Target, an HTH gntR-type domain-containing protein: MDFKTNKPIYQQIVDFCFSKILTHEWTADERIVSVRELSTQLAVNSRTVLKAYEYLQAEDIIYPERGMGFYLSKDAMKKVMKIQKKEFFENQLADLFNIMDLLGISMDEITERYNKLKNSSS

Starting nanobody, numbered sequentially rather than by an antibody scheme: DVQLQESGGGSVQAGGSLTLSCTASGLFVRSLEMGWYRQAPGKERELIATITSRGRAKYKDSVQGRFIITRDNTGDNTKSTVTLQMNRLKPEDTAVYYCNTWDYVDEEETWGQGTRVTVSS

The two are predicted to dock like this:
Amino acid sequence: MDFKTNKPIYQQIVDFCFSKILTHEWTADERIVSVRELSTQLAVNSRTVLKAYEYLQAEDIIYPERGMGFYLSKDAMKKVMKIQKKEFFENQLADLFNIMDLLGISMDEITERYNKLKNSSS
Amino acid sequence: DVQLQESGGGSVQAGGSLTLSCTASGLFVRSLEMGWYRQAPGKERELIATITSRGRAKYKDSVQGRFIITRDNTGDNTKSTVTLQMNRLKPEDTAVYYCNTWDYVDEEETWGQGTRVTVSS
């Protein structure tokens, strides 16, 4: 995993975990990869991975079972989707609109391109 | 090299209260999960309460509503103190109480020396 310099490493690990949840690679009420194993897989300090898991715990996305490890919460998908939609509308979309203003791109053009993409994937 | 120091045990009449304290010392102790086990005479040691590094508590059903675990991570970052407030004590609560830490990184436990709690009828 290549880490970017403009975002804290633990948040990039959180985004990695969100991806595993959104793609159904992690399943509700099943054990997720351990802190040590993920640290090895991503070549990241184990305490940084633990910080990412602490964030996920604070959001009730994962839960610990002492002696067993961490498990994905039943409502994890719902919570991750809510967080990711908020990030999309508040940050990603705002950035997109600013670039559209600079380049003179209209919403009509965006709509047309979206419809082409949606039709080609169906 | 986590060091645990427990205090607060003793004898009390049924219906009374006691407070146990446990201070963990070492590097990264604030990231540890901490908790209390107890062992009554002739019985297996049982986990009765845990508290995460961020203060989220869990309880065994037999103590739910009577025992309160809290955690103080303020001050010295090489120390973390957990308190177990035990209310409405019953003779069945008589046991040796052990503070315990769990490190999710190294998957290691550390145990306290134990403190005796005796509840008389």

The structures and binding effects described here, however plausible, were computed and not measured.

## Variant 1: positions 33 and 107

The binder received tyrosine in place of Glu33 (CDR1) and threonine in place of Glu107 (CDR3). Their original contacts were unknown, since the starting design could not be placed reliably on the target. With these mutations, predicted binding came out weaker than for the parent sequence, meaning the best design so far. Placement stayed uncertain, and both were dropped.

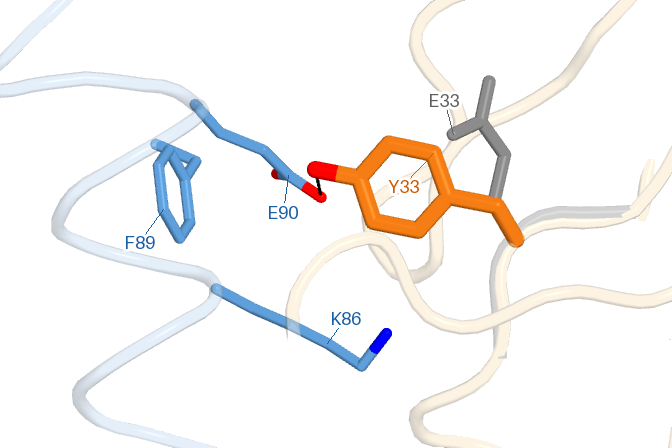
Tyrosine (orange) in place of Glu33 (gray, old binder overlaid on the new pose), with target Lys86, Phe89 and Glu90 (blue). Only one of the repeated predictions is pictured each time, with dashes for its possible hydrogen bonds; the discussion ignores those that don't recur across predictions.

## Variant 2: positions 101 and 103

CDR3 took isoleucine in place of Thr101 and tryptophan in place of Asp103, neither with known contacts. This binder was predicted to stick worse than the parent sequence. No dependable structure emerged to explain why.

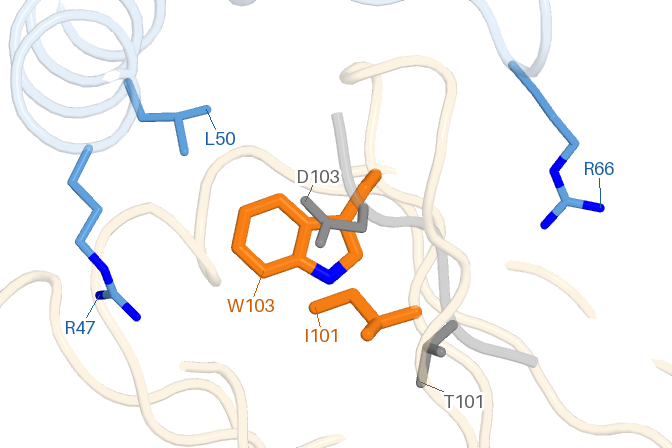
Binder Ile101 and Trp103, with target Arg47, Leu50 and Arg66.

## Variant 3: positions 31 and 33

Introducing valine in place of Ser31 and glutamine in place of Glu33, CDR1 residues with no established partners, decreased the computed affinity. The binding geometry remained unresolved.

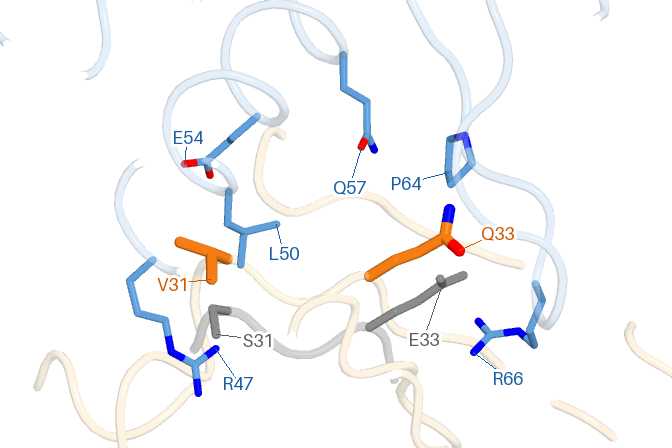
Binder Val31 and Gln33, with target Arg47, Leu50, Glu54 and Arg66.

## Variant 4: positions 33 and 102

Tyrosine in place of Glu33 returned, alongside glutamate in place of Trp102 (CDR3), whose contacts were also unknown. In this variant, modelled recognition of the target was poorer. No reliable complex offered a reason, and the starting design remained the parent sequence.

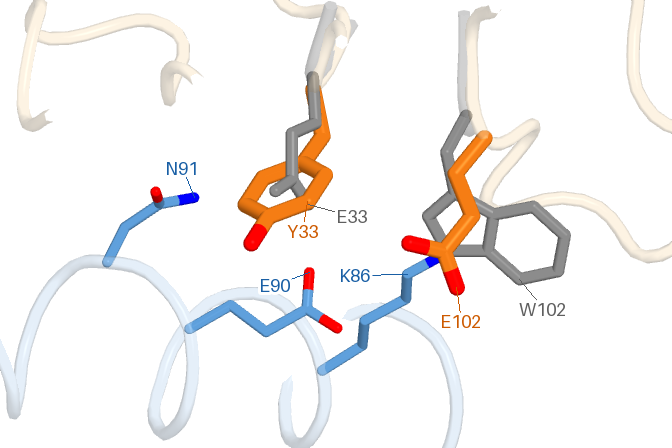
Binder Tyr33 and Glu102, with the old binder overlaid, and target Lys86, Glu90 and Asn91.

## Variant 5: positions 56 and 105

The mutations were lysine in place of Arg56 (CDR2) and isoleucine in place of Val105 (CDR3), again without known prior contacts. Provided both were present, the binder's hold was expected to tighten, and this became the parent sequence.

A defined complex now appeared. Binder Ile105 lay against target Val35, Arg36, Ser46 and Leu50, with a backbone-to-backbone hydrogen bond to Arg36, while binder Lys56 found no consistent partner. The larger hydrophobic side chain may have filled this patch better, though neither mutation was tested alone.

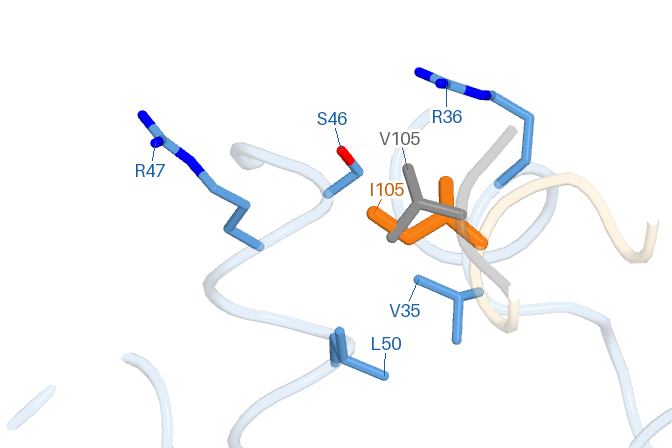
Isoleucine in place of Val105, with target Val35, Arg36, Ser46, Arg47 and Leu50.

## Variant 6: positions 54 and 102

This variant had tyrosine in place of both Arg54 (CDR2), which had formed a salt bridge with target Glu54, and Trp102, which had rested on target Arg66 and Gly67. With the pair, computed binding came out stronger, and both were carried forward.

Binder Tyr54 contacted target Gln57 and Ala58 and hydrogen-bonded to the Gln57 backbone. Binder Tyr102 stayed against target Arg66 and hydrogen-bonded to the Gly67 backbone. Binder Ser53, Lys56 and Tyr104 gained contacts with target Glu54, Asp60 and Arg66, respectively. These gains apparently outweighed losing the binder's Ile105 backbone bond, its Thr50 packing and its Glu107 salt bridge to target Arg31.

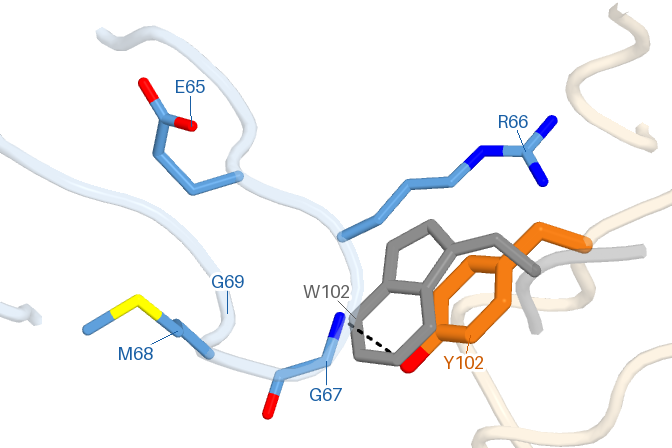
Tyrosine in place of Trp102, with target residues Glu65 through Gly69.

## Variant 7: positions 35 and 50

Next came leucine in place of Gly35 (CDR1) and arginine in place of Thr50 (CDR2). Both old residues had only grazed target Arg66. The binder bearing these mutations was predicted to stick far worse, and it lost its defined placement. Crowding or charge repulsion near that arginine may have been responsible.

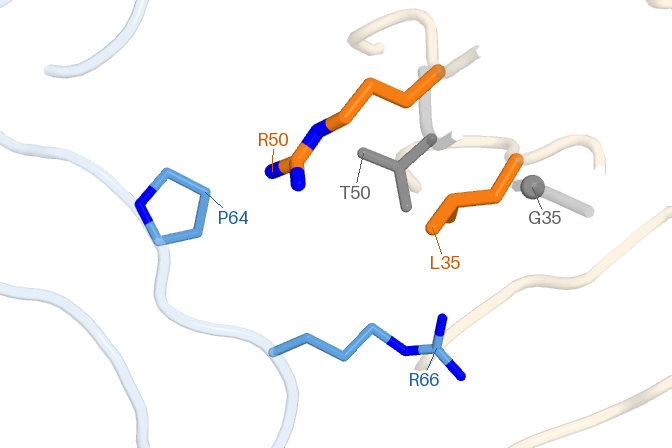
Binder Leu35 and Arg50, with target Pro64 and Arg66.

## Variant 8: positions 28 and 102

The binder took tyrosine in place of Phe28 (CDR1), which had leaned on target Arg47, and valine in place of Tyr102, the partner of target Arg66 and Gly67. Introducing them sharply decreased predicted affinity. No trustworthy complex remained, but valine plausibly lacked the reach and hydroxyl to engage the target loop.

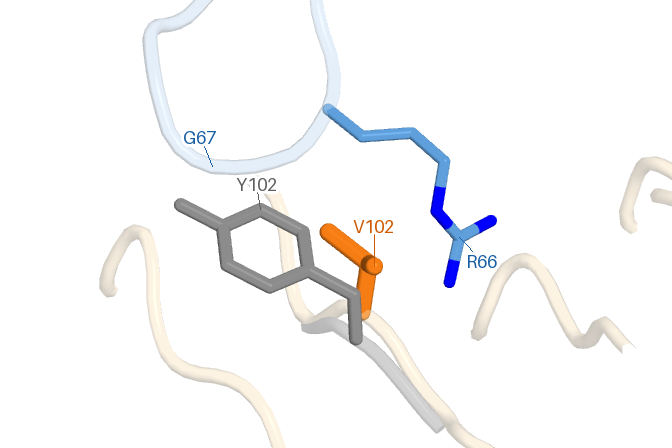
Valine in place of Tyr102, with target Arg66 and Gly67.

## Variant 9: positions 32 and 54

Isoleucine in place of Leu32 (CDR1), which had no stable target contact, accompanied arginine in place of Tyr54, which had touched target Gln57 and Ala58. In this variant, computed recognition was much poorer, and placement became uncertain. Binder Arg54 had allowed a defined complex in variant 5, so the reversion alone was not an obvious explanation.

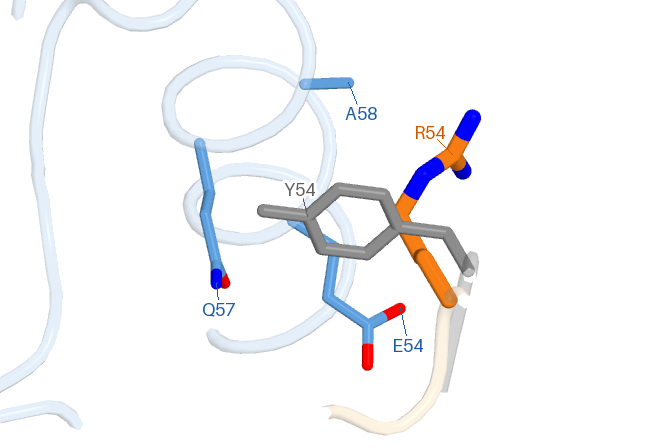
Arginine in place of Tyr54, with target Glu54, Gln57 and Ala58.

## Variant 10: positions 58 and 105

This variant combined valine in place of Lys58 (CDR2), which had brushed target Pro64, with leucine in place of Ile105, which had covered target Ser46, Arg47 and Leu50. With both present, the hold was expected to loosen greatly.

Binder Leu105 met target Val35, Arg36 and Arg47 but left Ser46 and Leu50, and binder Val58 made no lasting contact. Isoleucine's branching may have fitted better, although losing the lysine could also have mattered.

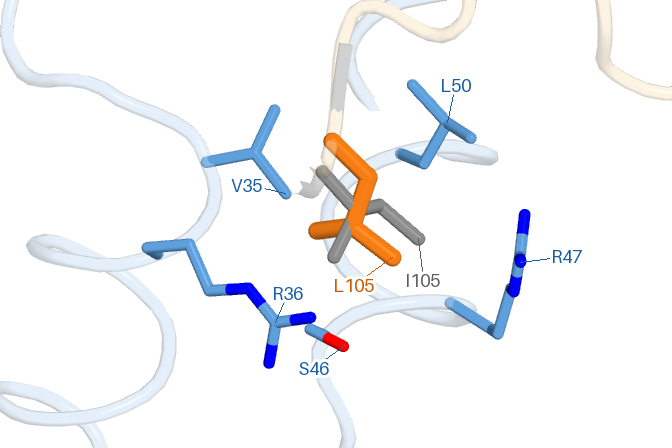
Leucine in place of Ile105, with target Val35, Arg36, Ser46, Arg47 and Leu50.

## Variant 11: positions 33 and 58

The mutations were methionine in place of Glu33, a salt-bridge partner of target Arg66, and glycine in place of Lys58, beside target Pro64. With these, predicted binding came out far weaker than for the parent sequence. The complex was unresolved, but losing the charge pair was a likely contributor.

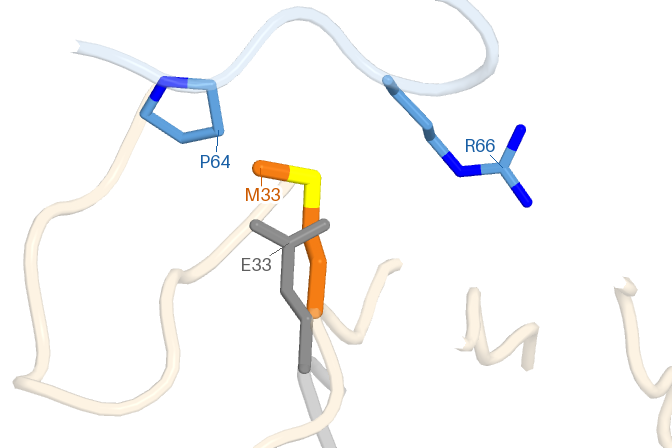
Methionine in place of Glu33, with target Pro64 and Arg66.

## Variant 12: positions 28 and 104

Tryptophan in place of Phe28, at target Arg47, came with histidine in place of Tyr104 (CDR3), which had nestled against target Pro64, Arg66 and Phe70. The resulting binder was predicted to stick worse.

Binder Trp28 still touched target Arg47, and binder Tyr54 gained contacts with target Glu54 and Ala58. Binder His104 kept target Pro64 and Phe70 but lost Arg66, suggesting that the smaller ring spanned this surface less well.

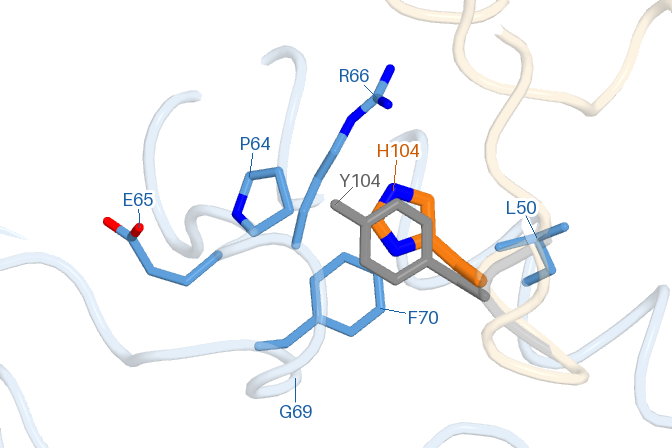
Histidine in place of Tyr104, with target Pro64, Arg66 and Phe70.

## Variant 13: positions 28 and 50

Introducing leucine in place of Phe28, against target Arg47, and serine in place of Thr50, at the edge of target Arg66, decreased modelled affinity. Both positions kept their partners, so the contacts did not explain the decline.

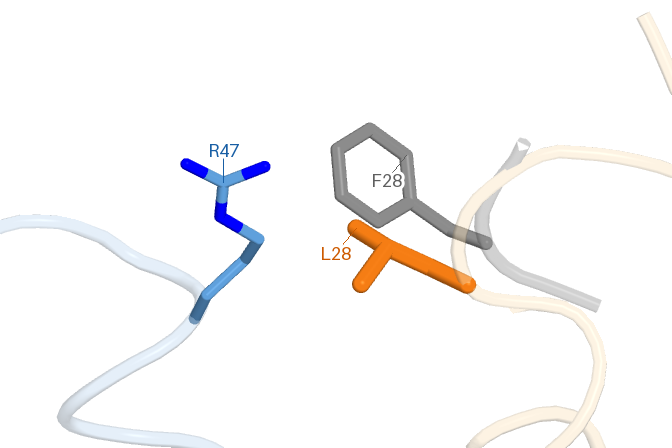
Leucine in place of Phe28, with target Arg47.

## Variant 14: positions 31 and 104

Isoleucine stood in place of both Ser31, which had hydrogen-bonded to target Arg47, and Tyr104, which had spanned target Pro64, Arg66 and Phe70. In this variant, predicted recognition was far poorer, with no reliable placement. Losing either the serine hydroxyl or the aromatic ring could have been the cause.

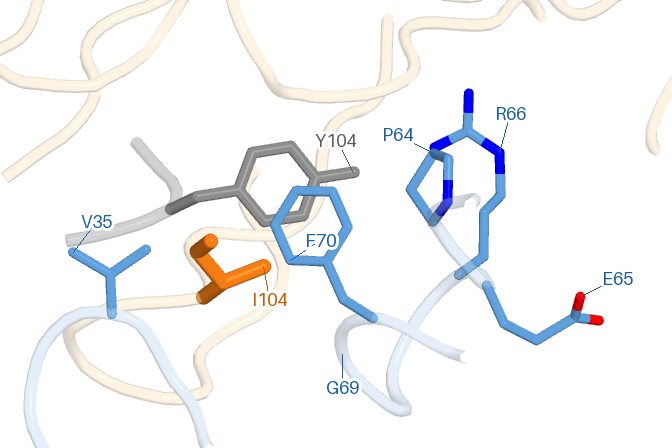
Isoleucine in place of Tyr104, with target Pro64, Arg66 and Phe70.

## Variant 15: positions 28 and 33

CDR1 took glutamine in place of both Phe28 and Glu33, the respective partners of target Arg47 and Arg66. Provided both were present, the hold was expected to loosen markedly. The geometry was uncertain. Glutamine resembles glutamate without its charge, which again pointed to the salt bridge, though the missing phenyl ring may have contributed.

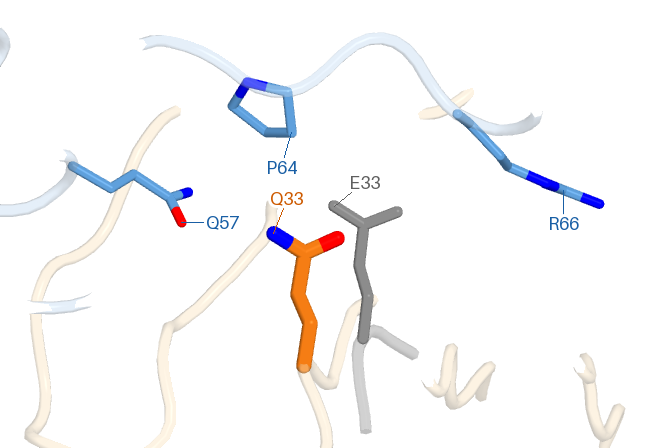
Glutamine in place of Glu33, with target Gln57, Pro64 and Arg66.

## Variant 16: positions 31 and 54

The binder received threonine in place of Ser31, hydrogen-bonded to target Arg47, and valine in place of Tyr54, set against target Gln57 and Ala58. With these mutations, computed binding came out far stronger, and this became the parent sequence.

Binder Thr31 kept the hydrogen bond and also reached target Leu50. Binder Val54 gave up tyrosine's hydrogen bond but fitted against target Glu54, Gln57 and Ala58. Binder Lys56 now touched target Ala58, and binder Tyr104 and Ile105 gained hydrogen bonds to target Arg66 and Arg36, respectively. Compact, branched side chains may have seated the binder better on the target helix, though their contributions were not separated.

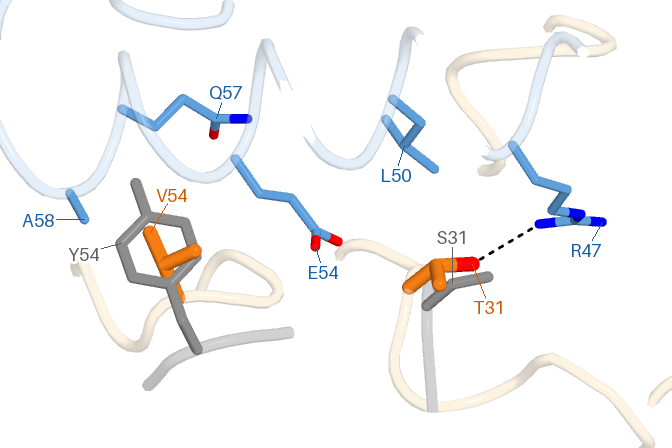
Binder Thr31 and Val54, with target Arg47, Leu50, Glu54, Gln57 and Ala58.

## Variant 17: positions 102 and 104

CDR3 took phenylalanine in place of Tyr102 and glutamate in place of Tyr104. Both tyrosines had contacted target Arg66 and hydrogen-bonded to the backbone of its loop. Introducing the pair greatly decreased predicted affinity.

Both bonds disappeared. Binder Phe102 still touched target Arg66, while binder Glu104 retained only target Phe70. A new contact between binder Thr52 and target Pro64 apparently could not offset these losses.

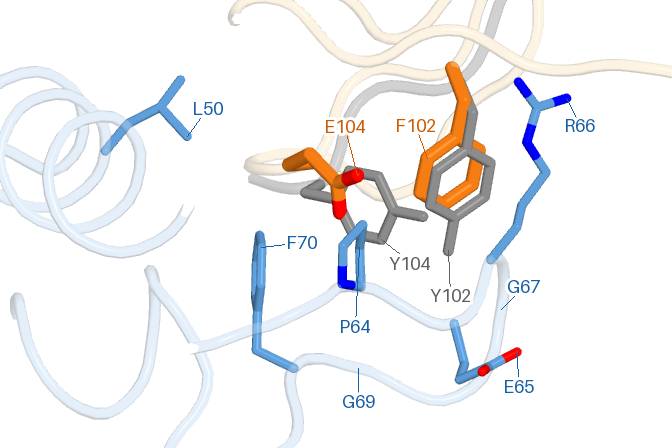
Binder Phe102 and Glu104, with target Pro64, Arg66, Gly67 and Phe70.

## Variant 18: positions 28 and 30

Tyrosine in place of Phe28, at target Arg47, accompanied isoleucine in place of Arg30 (CDR1), which had no persistent partner. In this variant, modelled recognition was about the same, and the parent sequence was retained.

Binder Tyr28 kept the contact, Ile30 made no steady one, and Thr52 reached target Pro64. This tolerance suggested that valine in place of Tyr102 had been the main problem in variant 8.

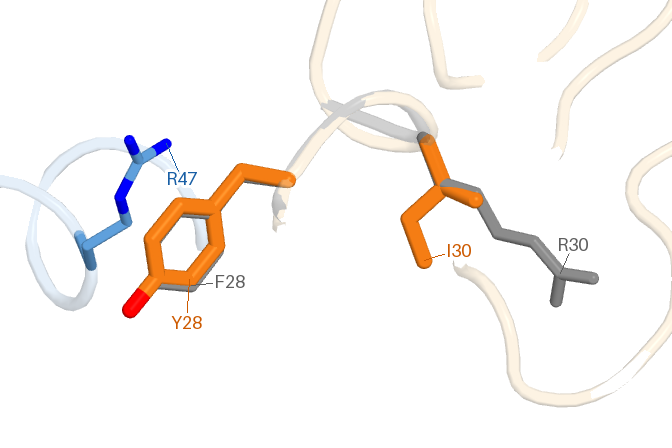
Binder Tyr28 and Ile30, with target Arg47.

## What the predictions favored

Variant 16 was the best design, with far stronger predicted binding than the start and a confidently modelled interface. It carried the new residues Thr31, Val54, Lys56, Tyr102 and Ile105.

Final sequence: DVQLQESGGGSVQAGGSLTLSCTASGLFVRTLEMGWYRQAPGKERELIATITSVGKAKYKDSVQGRFIITRDNTGDNTKSTVTLQMNRLKPEDTAVYYCNTYDYIDEEETWGQGTRVTVSS

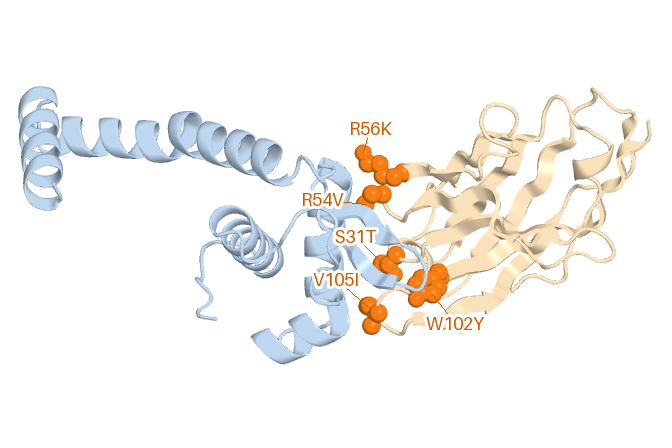
The final complex, with the target pale blue, the binder pale orange and the mutated side chains as orange spheres.

The predictions favored surrounding target Arg66 with acidic side chains at binder positions 33 and 109, a hydrogen bond from Asn100, and tyrosines at 102 and 104 that both packed and bonded to the target backbone. Around target Arg47 and Leu50, they favored a binder with phenylalanine or tyrosine at 28, threonine at 31 and isoleucine at 105. Further along that helix, the best design used a compact hydrophobic residue at 54 beside a hydrogen-bonding Ser53. Binder Lys56, Lys58 and Asp106 added salt bridges to target Asp60, Glu65 and Arg36, respectively.

Judging from paired mutations, the predictions disfavored removing the binder's charge at 33 or 58, replacing Tyr102 or Tyr104, using leucine at 105, and adding bulk or positive charge at 35 and 50, next to target Arg66.